The target is an antitoxin Xre/MbcA/ParS-like toxin-binding domain-containing protein.

Target sequence: MDILKLDTKTQSNLTLQLFKILENWHLEDIEQLKLLDLYGVIKPRHLCLYKNLYKLFDFDERLIKRTEIILGVSESLGTTFPINKEYGAIWLKRPVKKFKHKTPLELMLSGDTGMMRVWYFLDCTQGWKN

Starting nanobody, numbered sequentially along the chain: QVQLVETGGGLVQAGGSLRLSCAASGNLSGVLAMGWFRQAPGKQRELVAAIYLSGNLMYADSVKGRFTISRDNTKGSVYLQMNSLKPEDTAVYYCAAFYILDDGSIYTYWGRGTQVTVSS

Predicted complex (target, then binder):
Amino acid sequence: MDILKLDTKTQSNLTLQLFKILENWHLEDIEQLKLLDLYGVIKPRHLCLYKNLYKLFDFDERLIKRTEIILGVSESLGTTFPINKEYGAIWLKRPVKKFKHKTPLELMLSGDTGMMRVWYFLDCTQGWKN
Amino acid sequence: QVQLVETGGGLVQAGGSLRLSCAASGNLSGVLAMGWFRQAPGKQRELVAAIYLSGNLMYADSVKGRFTISRDNTKGSVYLQMNSLKPEDTAVYYCAAFYILDDGSIYTYWGRGTQVTVSS
């Protein structure tokens, strides 16, 4: 029996935190579904049912990985832009020279590889503070 | 609360190997990642290796190819196999757990550390 498994209470807390982050980034529902790797699985008009926990996500390995990356990017943005959280959301939508003038959000929407590139660029260890 | 206990540190000659173990106990349901940090005298604490719940692995550049992180999900244990040790690997090694709290905030639990000394 795996004791490093997410329990139901933690899955609900993660769901609420995920949508708090995605809403703070000012993402459309389609963009949110793409980052969660659920585009084509959940219709955009039904996403609100998951945001209010009326329906529950099945946190399979794929969603867990996307969750880790989204939380990691959010924590690293908070460390990079500690005073005004809007700078993180703005940064996601501005072209970056090192990304060949693509935005970090464009990379993240392209899939796992792009999401990991953004996280590594921000220094993926920044969220391990206290 | 999570408690982390490191074992396996010690004195070893350059080129040698050590295996660190970290036992985690308490409420592990919020653990998203576990890993190893190290701190040498007069230096800042730095990441050595981490393993995320999904199985995603991260290593410091200075240890890639020499160190391997692994875990036993049934025991809540994390291991660091350190091969080809160099004097610059000398440090206190800390086990750490990346944890999501009930309010959605992130907290890091730290062990007390274990000394690794690599002699030339």

All structures here are computed rather than measured, so every effect on binding is a prediction.

The first mutant carries L53->K in the binder's CDR2, where leucine nestles against target L4, L6 and I64 and its backbone hydrogen-bonds to E68. The substitution is predicted to be severely damaging, and no reliable binding pose emerges. A charged amine probably suits this greasy patch poorly. The starting design remains the parent.

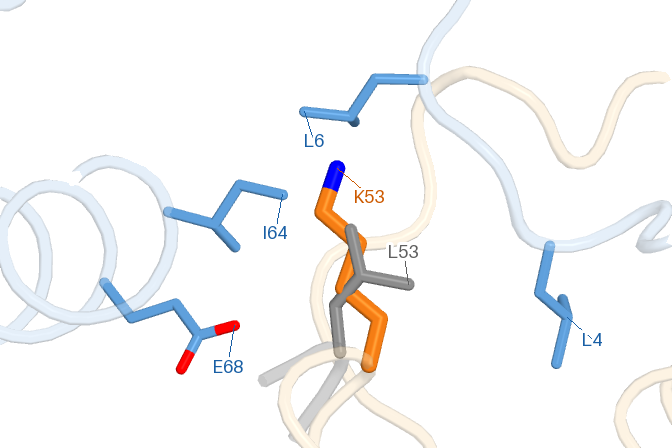
L53->K near target L4, L6, I64 and E68, with the old side chain gray, the new one orange and target residues blue. Each close-up shows one of several predicted models, with close polar atoms joined by dashes; only those that persist from model to model count as bonds in the text.

Also in CDR2, A50->W replaces an alanine that lies against the target's W128. This mutant ranks far below the parent and yields no trustworthy complex. The small methyl group likely leaves room for the target's ring, room that a second tryptophan would take away.

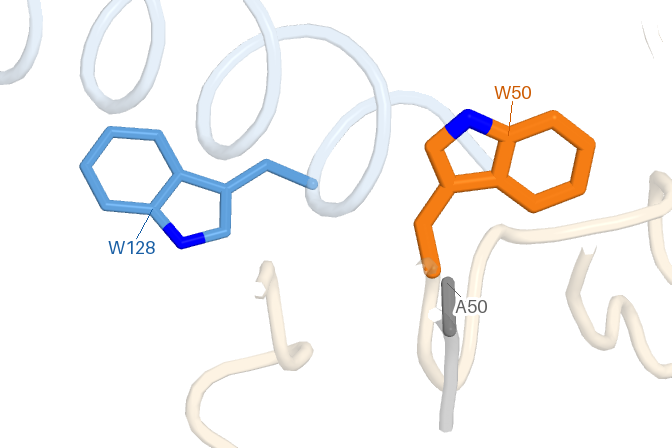
A50->W beside target W128.

A33->W changes a CDR1 alanine that also touches target W128. It underperforms badly in silico, with no dependable placement of the binder. Crowding is again the likely cause, as the target's tryptophan already occupies the neighboring space.

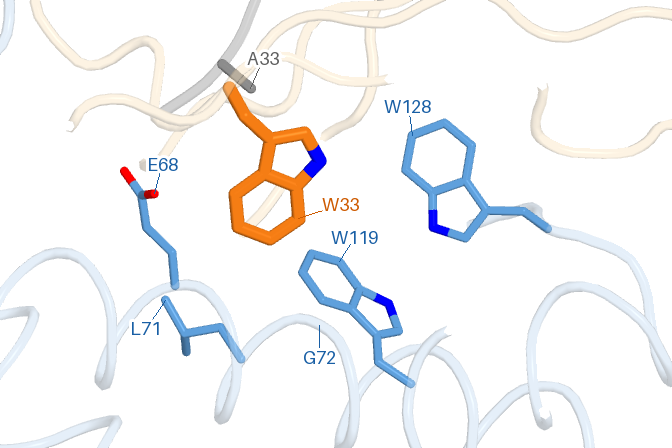
A33->W with target E68, L71, W119 and W128.

The binder's N56, in CDR2, only grazes target E68, M116 and W119. The mutant N56->I scores above the parent and takes its place. Isoleucine rests against target K65, I69 and M116, while binder S54 gains contact with I64. A branched hydrocarbon seems to fit this largely nonpolar surface better than an underused amide.

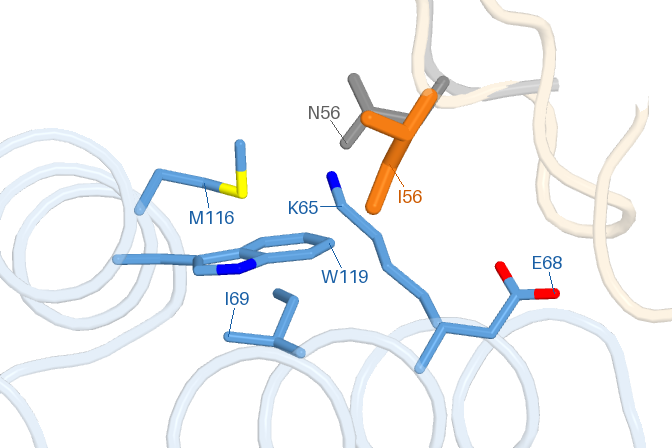
N56->I among target K65, E68, I69, M116 and W119.

In CDR3, Y107->R replaces a tyrosine that leans on the target's terminal N130. The substitution is predicted to be tolerated, without gain, and is not kept. Arginine finds no lasting partner and binder T108 loses its backbone hydrogen bond to N130, though binder T74 now touches target M1. The N130 contacts appear dispensable.

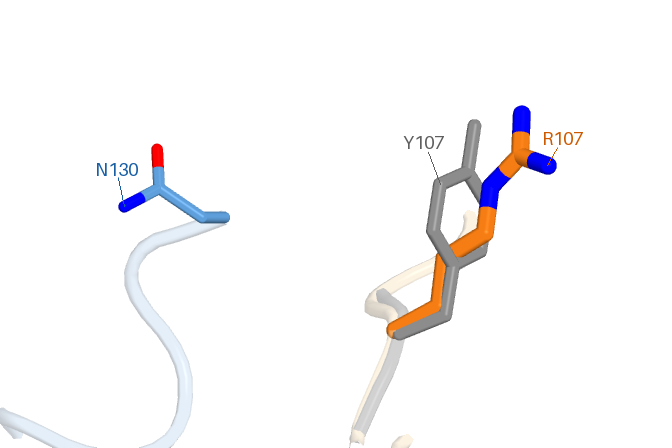
Y107->R near target N130.

L53->N returns to the binder leucine that sits against target L4, L6 and I64. The mutant is far inferior by the score and has no credible docked arrangement. Since neutral asparagine fares poorly just as lysine does, the problem is probably the loss of hydrophobic packing rather than charge alone.

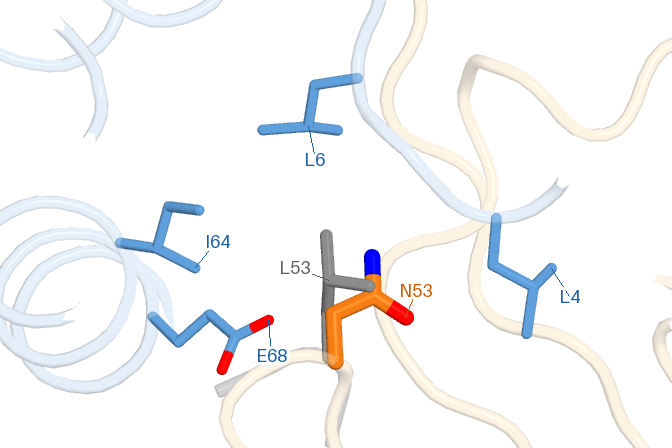
L53->N near target L4, L6, I64 and E68.

S29->Y alters a CDR1 serine that touches and hydrogen-bonds to target D7, with a backbone hydrogen bond to T10. It ranks much lower, and the modeled binder settles into no convincing position. Tyrosine keeps a hydroxyl, but on a large ring that likely cannot fit where serine approaches the target chain so closely.

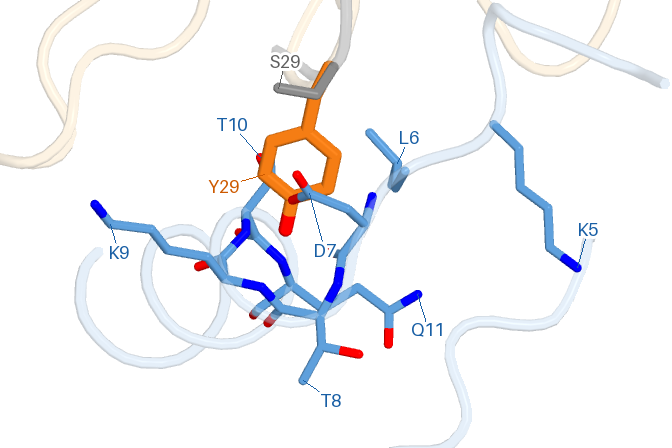
S29->Y beside target residues K5 through Q11, including D7 and T10.

The binder's D102, in CDR3, forms a salt bridge with target K9 and a hydrogen bond to N13. D102->I is predicted to be very damaging. The binder adopts a different pose, with isoleucine against target M116, R117 and Y120. Removing the carboxylate may release a polar anchor that helps orient the loop.

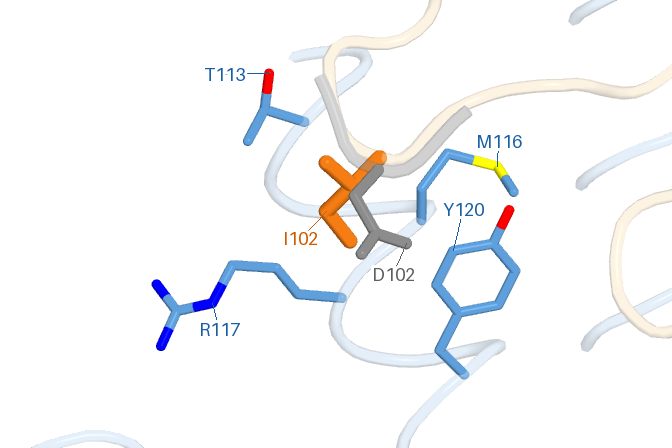
D102->I with target T113, M116, R117 and Y120.

F98->R replaces a CDR3 phenylalanine that contacts target W128. This mutant outperforms the parent in silico and is carried forward. Arginine lies along target G127 and W128, hydrogen-bonds to the G127 backbone and forms a salt bridge with E75. Binder I106 loses contact with E75, and Y107 and T108 with N130. The likely advantage is that arginine preserves packing while its charged tip reaches polar partners.

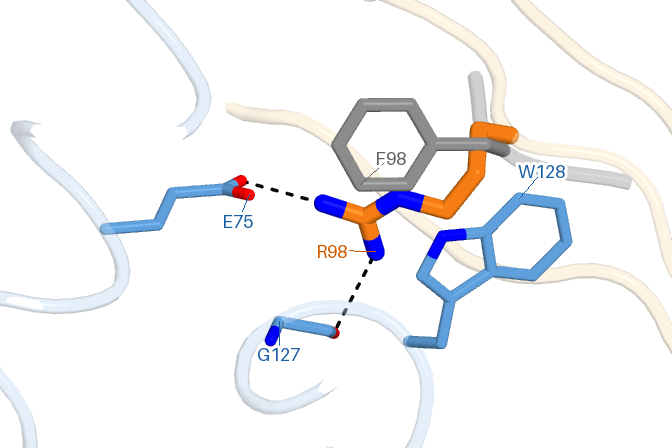
F98->R with target E75, G127 and W128.

Nearby, I100->V shortens a binder side chain that touches target N13 and L14. The substitution is predicted to be advantageous, making this mutant the parent. Valine contacts target T10 and L14. Elsewhere, binder S29 gains a backbone-to-backbone hydrogen bond with D7, M34 meets L4, and D102 makes a backbone hydrogen bond to N13. The smaller residue may let the loops settle closer.

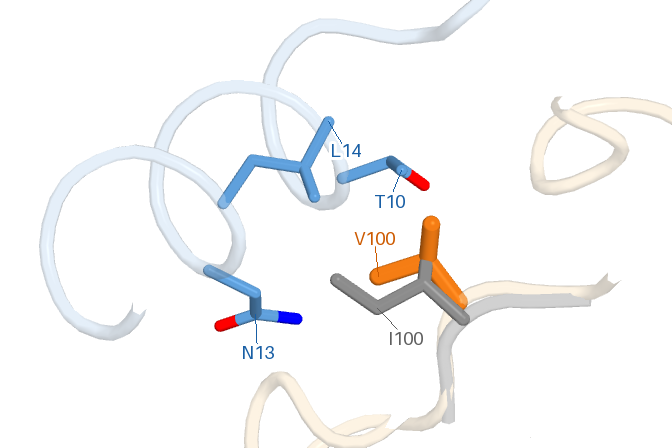
I100->V against target T10, N13 and L14.

The binder's S54, in CDR2, touches target I64 and K65 and hydrogen-bonds to E68 through both side chain and backbone. S54->Q scores far below the parent. Glutamine adds contact with target E61 but loses the side-chain bond to E68. Binder M34 and R98 also lose packing against L4 and G127, respectively, although the N130 contacts return. Serine's short reach probably places its hydroxyl just where E68 needs it.

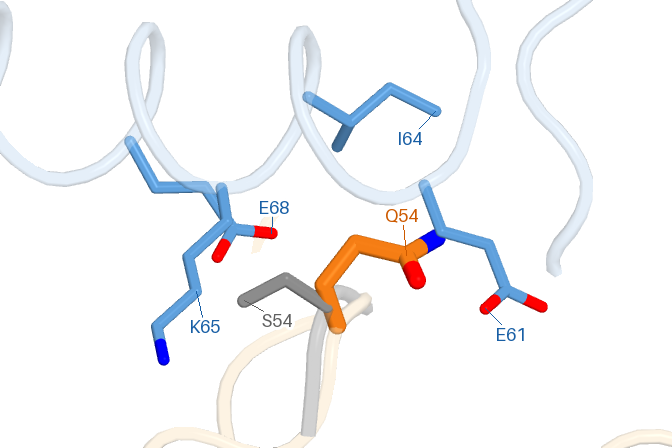
S54->Q with target E61, I64, K65 and E68.

A33->M puts a flexible side chain in place of the binder alanine next to target W128. The mutant is markedly inferior by the score. Methionine still touches W128 and binder L101 gains a backbone hydrogen bond to N13, but binder Y52 loses its packing against W128, M34 its contact with L4, and N73 its backbone bond to L4. Taken with the tryptophan result, this suggests little spare room at position 33.

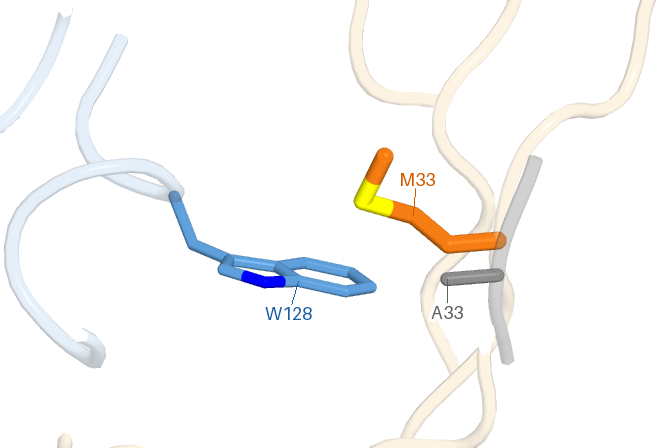
A33->M beside target W128.

In CDR1, L28->V trims a leucine resting on target I3 and L4. It ranks about level with the parent, which is retained. Valine keeps the same partners, although binder S29 loses its backbone bond to T10 and M34 its contact with L4. Either aliphatic side chain seems adequate here.

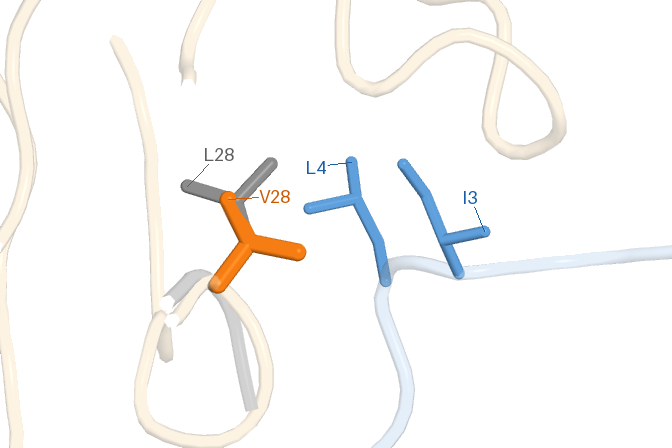
L28->V against target I3 and L4.

S54->Y revisits the binder serine that hydrogen-bonds to target E68 and touches I64 and K65. This mutant underperforms by a wide margin in silico. Tyrosine contacts target E61 and I64, but the bonds to E68 disappear. Binder M34 and N73 also let go of L4, while T108 regains its bond to N130. As with glutamine, a longer polar group apparently cannot reproduce serine's geometry.

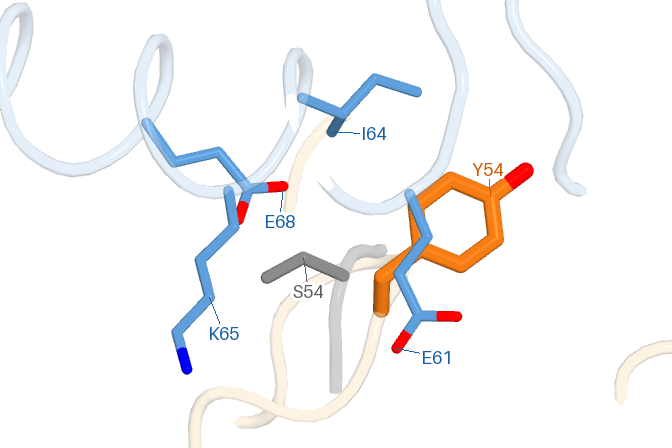
S54->Y with target E61, I64, K65 and E68.

G104->K adds a charged side chain at a CDR3 glycine that only brushes target N13 and Q17. The substitution is predicted to be neutral and is not adopted. Lysine merely skims Q17. Binder D102 loses its K9 salt bridge and shifts its backbone bond from N13 to Q17, D103 engages N13, and M34 leaves L4. These changes may offset one another, suggesting that the K9 bridge alone does not explain the value of D102.

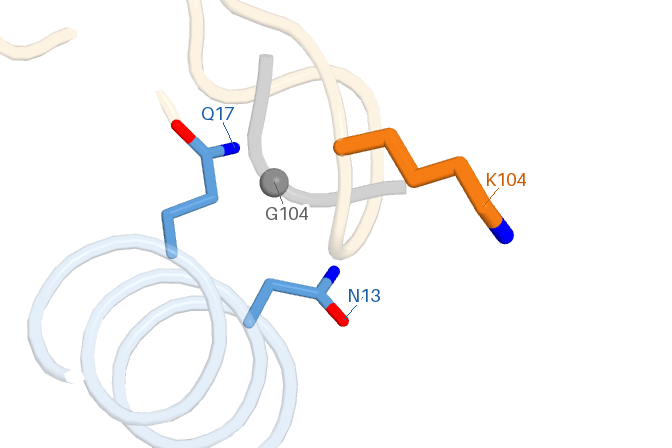
G104->K near target N13 and Q17.

The best design combines N56->I, F98->R and I100->V. It ranks far above the starting nanobody and has a confidently modeled interface.

Final sequence: QVQLVETGGGLVQAGGSLRLSCAASGNLSGVLAMGWFRQAPGKQRELVAAIYLSGILMYADSVKGRFTISRDNTKGSVYLQMNSLKPEDTAVYYCAARYVLDDGSIYTYWGRGTQVTVSS

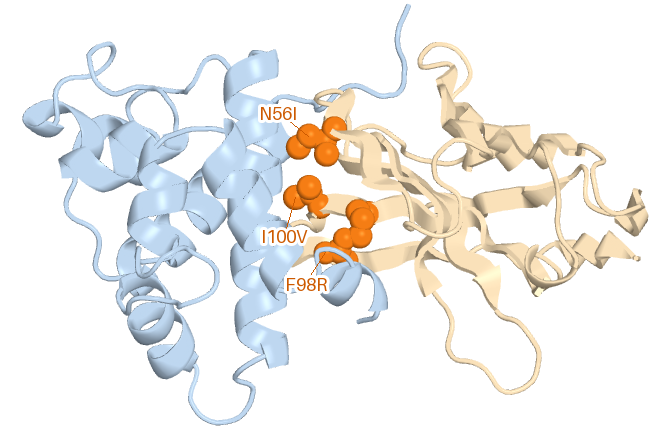
The final complex, with the target pale blue, the binder pale orange and the substituted side chains as orange spheres.

The predictions favor a binder that leaves room for target W128, with small alanines at positions 33 and 50. Binder F37, Y52, A96 and T108 also contact this tryptophan, though they are untested. Hydrophobic side chains are favored at 53, against target L4, L6 and I64, and at 56, against K65, I69 and M116. A compact valine suits position 100 beside T10 and L14, and either leucine or valine serves at 28.

Among polar contacts, the models favor short serines at 29 and 54 for target D7 and E68, aspartate at 102 near K9 and N13, and arginine at 98 to reach E75 while lying against W128. Positions 104 and 107 accept the positive charges tried, without predicted benefit. The changes to avoid are added bulk at 29, 33, 50 or 54, a polar side chain at 53, and a hydrophobic replacement for D102.